# Designing a minibinder for a Listeria capsid protein

The target was a putative minor capsid protein from Listeria.

Target sequence: MMIFKVPKKSLIDSFIYEEYQGEDDFQNAIYAEPVTVEFARIDRTPQFSRGASETRLIANATIYTYKQHTTNFTEFKALSRVKYDGITSIIQAAPTYKNPYKNELWSCELKVL

Starting binder: SRERMRRLMEEAGEVFFNTYFAISPGVSQEGVEKGHSDQEVHDEVMKLAEAKAMAWLEAALAA

In silico complex, binder last:
């Protein structure tokens, strides 16, 4: 078992999550009712891909969520909206991770633009 | 003492947490460049952060 856990007291951020539900007949995105997600961490450091031929912005921020601590934790869906600090962002990717010592869902990291 | 050990374990947890978040972008970028899966990358971040926290704790206990 991993000896150290992410301290809940360090998860001081929250955001509103509006899950992507597809598109209407006019190709406008449809979103579910807003859900408040608490006990997360928002790292506002931009991330870039470093390829052989180009560098590309892949996220303005990374949002860390943890199954043990984050309220309304879910496997957050790409194309969904997140809202925090008056900013609306779109989830570009939201990989989930398992505990390396157990085959159990541990976290989800949201790359947002 | 019990109190000192509790405090040192809490501080080691902070070392783990700070390391985890500090190294995650860089380790993830290297993993992508090497063709590693997202889970392999995250496992590496976790292992490195744990190693850093354990080294800190060992040094603190030796003092």
């Amino acid at each position: 078992m991993m000896i150290f856990k992410v301290p809940k007291k360090s998860l001081i951020d929250s955001f509103i999550y509006e899950e992507y539900q597809g598109e209407d007949d006019f190709q406008n995105a449809i979103y579910a009712e807003p859900v408040t997600v608490e006990f997360a961490r928002i790292d506002r450091t931009p991330q870039f891909s470093r390829g052989a031929s180009e560098t590309r912005l892949i996220a303005n921020a990374t949002i860390y969520t943890y199954k043990q601590h984050t309220t309304n934790f879910t496997e957050f869906k790409a194309l969904s909206r997140v809202k925090y600090d008056g900013i609306t962002s779109i989830i570009q990717a939201a990989p989930t991770y398992k505990n390396p010592y157990k085959n159990e869902l541990w976290s989800c990291e949201l790359k947002v633009l | 003492s019990r109190e000192r050990m509790r405090r040192l374990m809490e501080e080691a947890g902070e070392v783990f947490f700070n390391t985890y978040f500090a190294i995650s972008p860089g380790v993830s970028q290297e993993g992508v460049e090497k063709g590693h899966s997202d889970q392999e990358v995250h496992d590496e971040v976790m292992k490195l952060a744990e190693a850093k926290a354990m080294a800190w704790l060992e040094a603190a206990l030796a003092a």

All structures here were computed, and the effect of each substitution was judged from those predictions rather than measured.

## Around the target's Phe4 and Trp106

The first mutant put valine in place of the binder's Met46 and threonine in place of Met54, both on helix 2. Met46 had rested against the target's Met2, Pro100 and Trp106, and Met54 against the target's Ile3 and Phe4. The pair was expected to make little difference, so the starting design remained the current lead. Val46 still reached the target's Pro100 and Trp106, while Thr54 only grazed its Phe4, suggesting that neither long methionine was essential.

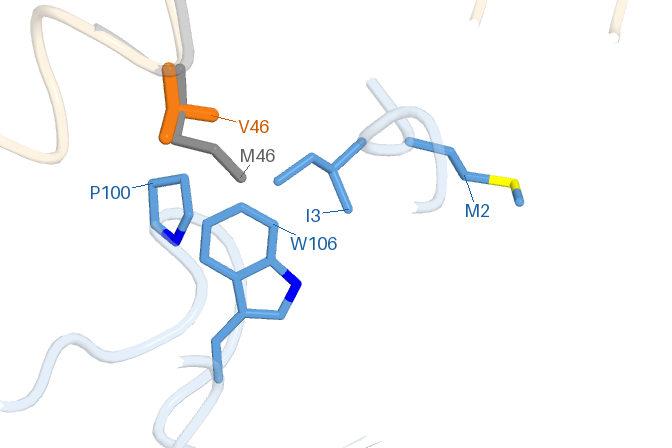
Valine (orange) in place of binder Met46 (gray), with target Met2, Ile3, Pro100 and Trp106 (blue). Dashes in these pictures mark polar contacts in a single prediction; the text counts only contacts that most of the models share.

Next came methionine in place of Tyr20 on binder helix 1 and arginine in place of Glu50 on helix 2. The tyrosine had touched the target's Tyr64 and Trp106 and hydrogen-bonded to its Glu109. The glutamate had touched the target's Phe4 and hydrogen-bonded to its Tyr101 and Ile3 backbone. This mutant was expected to hurt binding, and it could not be placed reliably on the target. Lost hydrogen bonds at either site may have been responsible.

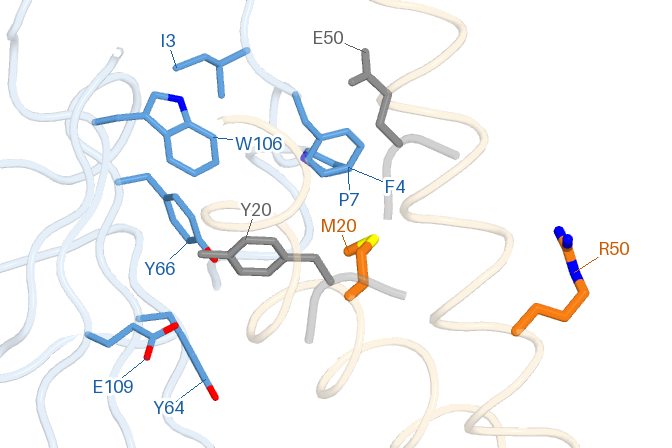
Methionine in place of binder Tyr20 and arginine in place of Glu50, with target residues including Phe4, Tyr64 and Glu109.

Another mutant combined leucine in place of binder Ala12, which lay against target Phe4, with phenylalanine in place of binder His42, which met target Tyr97 and Trp106. These substitutions were expected to hurt. The binder's position became uncertain, so crowding by leucine and the loss of histidine's polar ring remained only possible explanations.

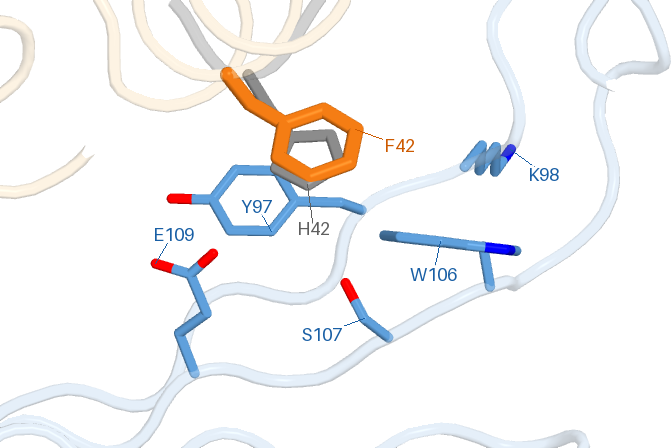
Phenylalanine in place of binder His42, with target residues including Tyr97 and Trp106.

Tyrosine in place of Met9 and asparagine in place of Gln29 altered binder residues that had touched the target's Phe4 and Arg50, respectively. Little net change was expected. Tyr9 merely brushed target Ile3 and Phe4, and binder Glu50 lost its hold on both. New hydrogen bonds, from Asn29 to the backbone of target Phe48 and from binder Ser24 to target Tyr64, may have compensated.

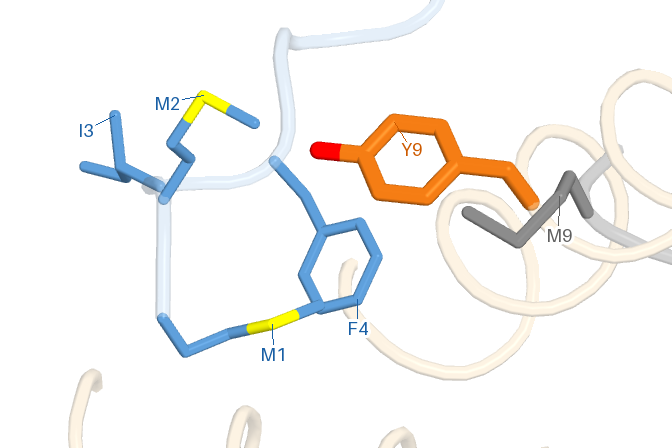
Tyrosine in place of binder Met9, with target Met1, Met2, Ile3 and Phe4.

## The target's N-terminal stretch and Tyr97 strand

The binder's Phe17 sat against the target's Val6, Pro7, Ser10 and Arg41, and its Asp43 against target Pro100. Putting asparagine in place of Phe17 and arginine in place of Asp43 was expected to hurt. No dependable arrangement emerged. A small polar amide probably suited the greasy valine and proline poorly, though the charge reversal could also have mattered.

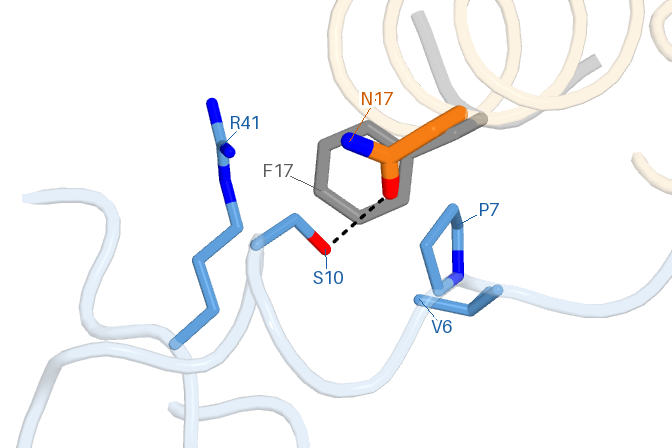
Asparagine in place of binder Phe17, with target Val6, Pro7, Ser10 and Arg41.

On binder helix 2, methionine went in place of His42, beside target Tyr97 and Trp106, and valine in place of Ala53, beside target Phe4. Together they were expected to hurt, and the modelled complex was too uncertain to show why. Methionine lacks a flat ring to lay against aromatic neighbours, while branched valine is bulkier than alanine and less at home in a helix.

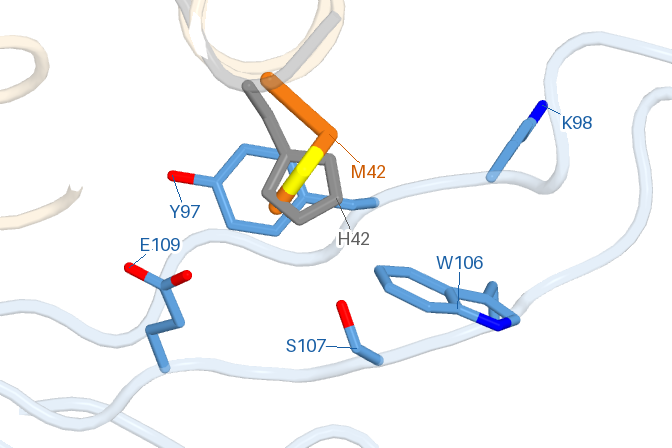
Methionine in place of binder His42, with target residues including Tyr97 and Trp106.

Glutamine in place of binder Glu10 removed a charge from a residue with no consistent target contact. It was expected to neither help nor hurt. Gln10 found no steady partner either, which probably explained the indifference, although binder Glu50 lost its hydrogen bond to the backbone of target Ile3.

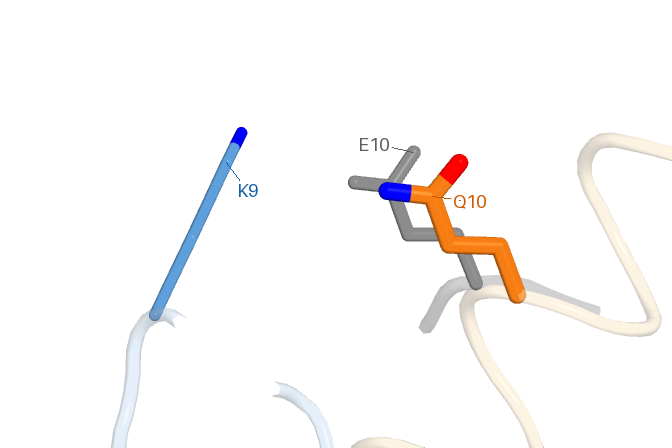
Glutamine in place of binder Glu10, with target Lys9.

Threonine in place of Asp38 came with aspartate in place of Gln39. Both original binder residues had leaned on target Tyr97, and Gln39 had also hydrogen-bonded to the backbone of target Lys98. The combination was expected to hurt. Its contacts could not be trusted, but the shorter aspartate may have been unable to keep that bond.

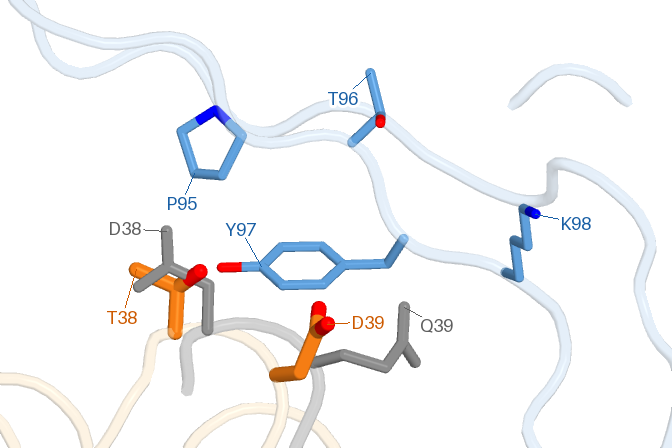
Threonine in place of binder Asp38 and aspartate in place of Gln39, with target Pro95, Thr96, Tyr97 and Lys98.

The next mutant carried leucine in place of binder Phe17, on the target's Val6 and Pro7 patch, and aspartate in place of binder Glu33, which just reached target Arg50. The expected effect was neutral. Leu17 kept target Val6 and Pro7 but not Ser10 or Arg41, Asp33 had no lasting contact, and binder Leu57 picked up target Phe4. A hydrophobic side chain at 17 apparently preserved enough packing.

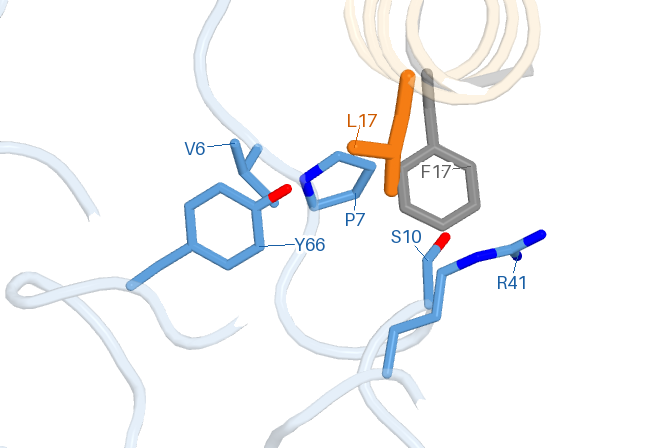
Leucine in place of binder Phe17, with target Val6, Pro7, Ser10, Arg41 and Tyr66.

Arginine was then put in place of binder Phe16, which nestled against target Met2 and Phe4, and alanine in place of binder Glu33, at the edge of target Arg50. This was expected to hurt badly, and no convincing binding position was found. Forcing a charge into a hydrophobic contact seemed the likelier cause, though neither substitution was tried alone.

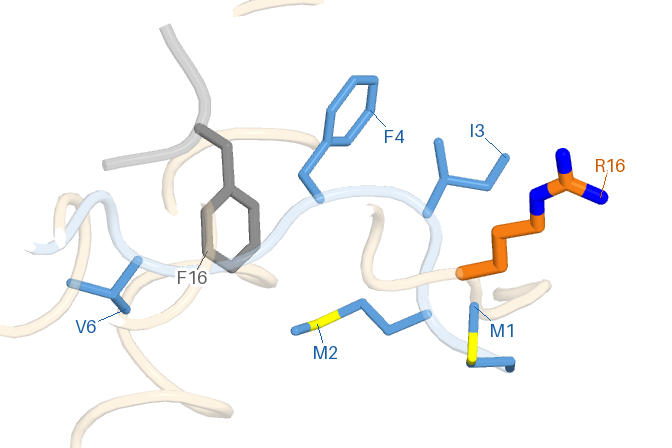
Arginine in place of binder Phe16, laid onto the earlier design's pose, with target residues including Met2 and Phe4.

Glutamate in place of Gln39 and arginine in place of His42 changed two binder neighbours of target Tyr97, which had also engaged the target's Lys98 backbone and Trp106, respectively. The pair was expected to hurt, and it left the docking unresolved. All three replacements of His42 had now fared poorly, hinting that histidine fitted well, but each had come with a second substitution.

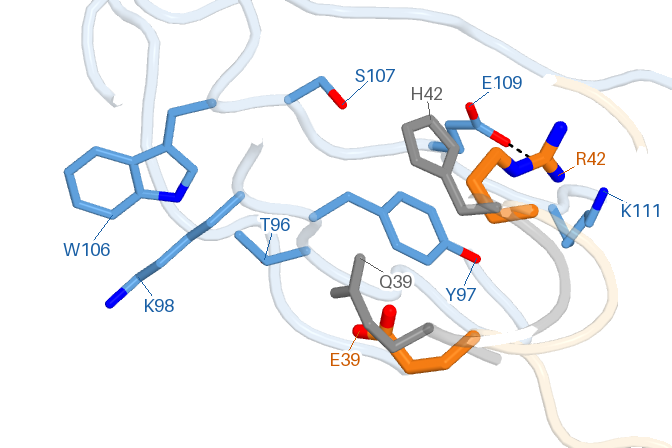
Glutamate in place of binder Gln39 and arginine in place of His42, with target residues including Tyr97, Lys98 and Trp106.

Aspartate in place of binder Gln29, next to target Arg50, was paired with phenylalanine in place of binder Ala53, next to target Phe4. The expectation was that they would hurt. No clear structure supplied a reason, although this result and the earlier valine were both consistent with limited room at position 53.

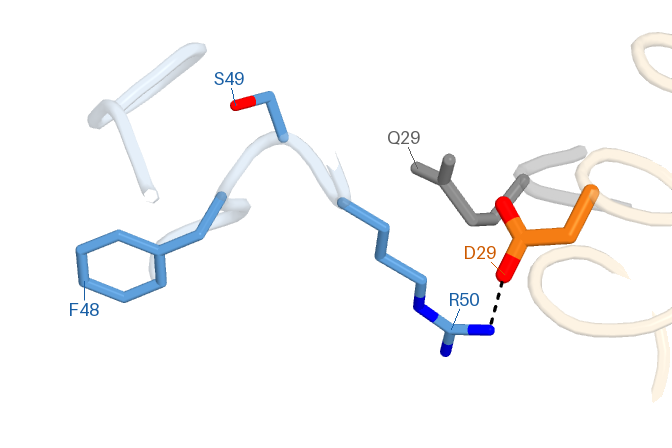
Aspartate in place of binder Gln29, with target Phe48, Ser49 and Arg50.

## The target's strands at Tyr64, Tyr66 and Glu109

Still on the starting design, lysine went in place of Val45, a helix 2 residue with no regular target contact. This substitution was expected to help greatly, and the mutant became the current lead. Lys45 formed a salt bridge with target Glu109, the likely source of the gain: a long, positive side chain could reach an acid that valine could not. Elsewhere, binder Phe17 traded target Ser10 for Phe4 and Lys5, and some contacts with target Tyr97 and Lys98 were lost.

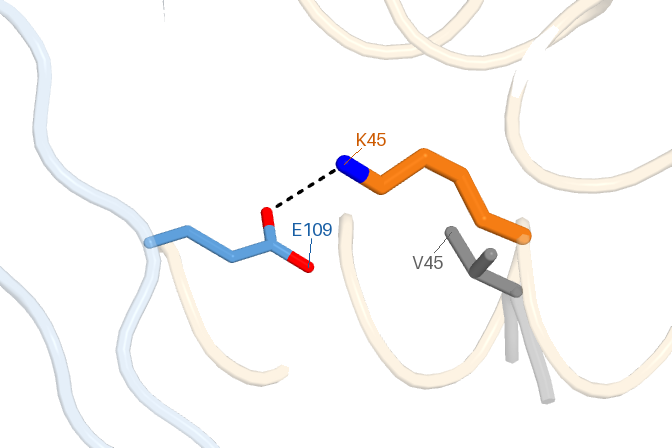
Lysine in place of binder Val45, with target Glu109.

With Lys45 retained, phenylalanine went in place of binder Ala12, against target Phe4, and glutamate in place of binder Tyr20, which touched target Tyr64 and hydrogen-bonded to target Glu109. The pair was expected to hurt severely. The binder shifted, and its Glu14 lost a salt bridge to target Lys9. Phe12 only skimmed target Tyr101. Glu20 hydrogen-bonded to the target's Tyr66 and touched its Trp106, but lay near its Glu109. Repulsion between the acids, bulk at position 12, or both may have been to blame.

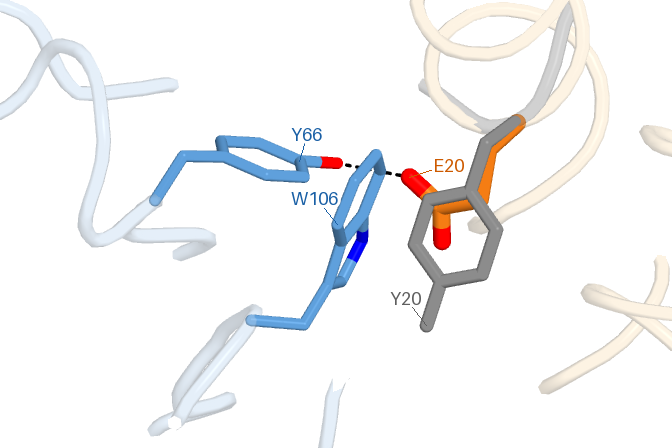
Glutamate in place of binder Tyr20, with the old binder laid onto the new pose beside target Tyr66 and Trp106.

Tryptophan in place of binder Phe17 was combined with alanine in place of Ser24. In the current lead, Phe17 touched the target's Phe4 through Pro7, Tyr66 and Trp106, while binder Ser24 hydrogen-bonded to target Tyr64. These substitutions were expected to help a great deal, and both joined Lys45 in the current lead. Trp17 kept most of the packing and added hydrogen bonding to the backbone of target Phe4 and Lys5, whereas Ala24 gave up its hydrogen bond. Tryptophan's ring NH, which phenylalanine lacks, offered a plausible explanation, though alanine may also have steadied the helix.

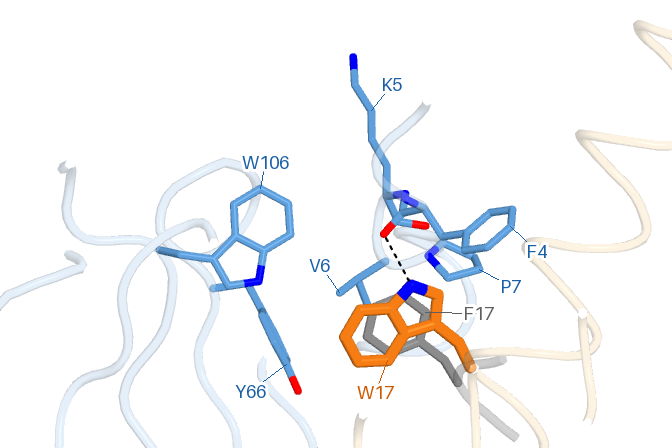
Tryptophan in place of binder Phe17, with target Phe4, Lys5, Val6, Pro7, Tyr66 and Trp106.

## Near the target's Gln47, Arg50 and Lys111

Isoleucine in place of binder Ser28 came with aspartate in place of Glu33. The serine had scarcely reached target Gln47, while the glutamate by now formed a salt bridge with target Arg50. Expected to help, both substitutions were carried into the current lead. Ile28 settled against target Gln47 and Asp33 kept the bridge, although binder Val32 lost touch with target Ser49. The added packing may have helped, but the two contributions were not separated.

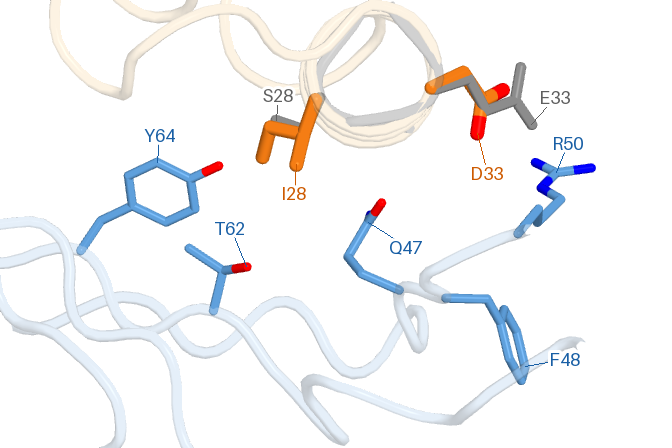
Isoleucine in place of binder Ser28 and aspartate in place of Glu33, with target residues including Gln47 and Arg50.

Glutamate in place of binder Asp38 lengthened a residue that touched the target's Pro95, made a backbone hydrogen bond to its Tyr97 and formed a salt bridge with its Lys111. No real change was expected, and the current lead kept aspartate. Glu38 held the first two contacts but lost the bridge, which therefore seemed to contribute little.

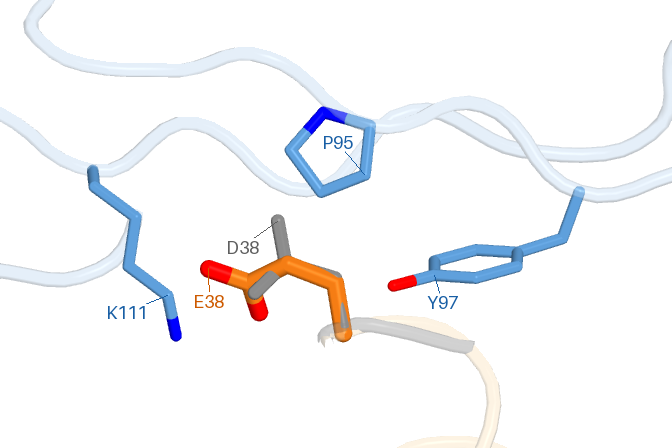
Glutamate in place of binder Asp38, with target Pro95, Tyr97 and Lys111.

## The whole interface

The best design carried Trp17, Ala24, Ile28, Asp33 and Lys45. Its interface was modelled with confidence and predicted to be far better than that of the starting binder.

Final binder: SRERMRRLMEEAGEVFWNTYFAIAPGVIQEGVDKGHSDQEVHDEKMKLAEAKAMAWLEAALAA

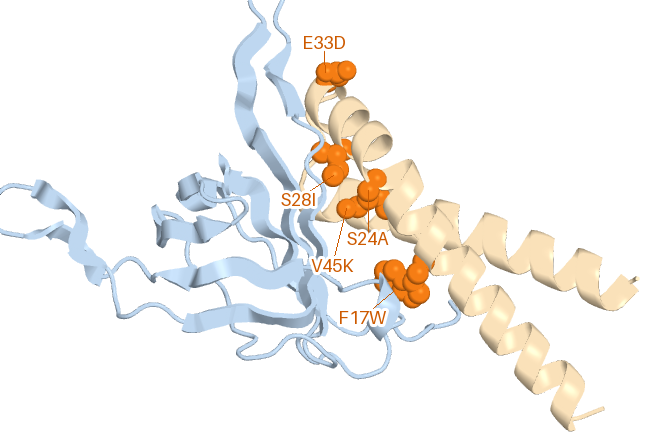
The final complex, with the target pale blue, the binder pale orange and side chains that differ from the start as orange spheres.

The predictions most clearly favored lysine at binder position 45, opposite target Glu109. They also favored a hydrophobic residue at 17 against the target's N-terminal loop, with tryptophan, alongside Ala24, doing best. Binder Phe16, Tyr20 and Phe21 completed an aromatic face over target Phe4, Tyr64 and Tyr66. Further along, binder Ile28 and Asp33 were favored as a pair, supplying packing on target Gln47 and an acid for target Arg50.

The warnings were less certain, because each came from paired substitutions. On the binder, the predictions favored keeping alanine at 12 and 53 and retaining Gln39, His42 and Glu50. They argued against a small polar residue at 17 and, most strongly, against mutants that put a charge at 16 or combined bulk at 12 with an acid at 20, beside the target's Glu109.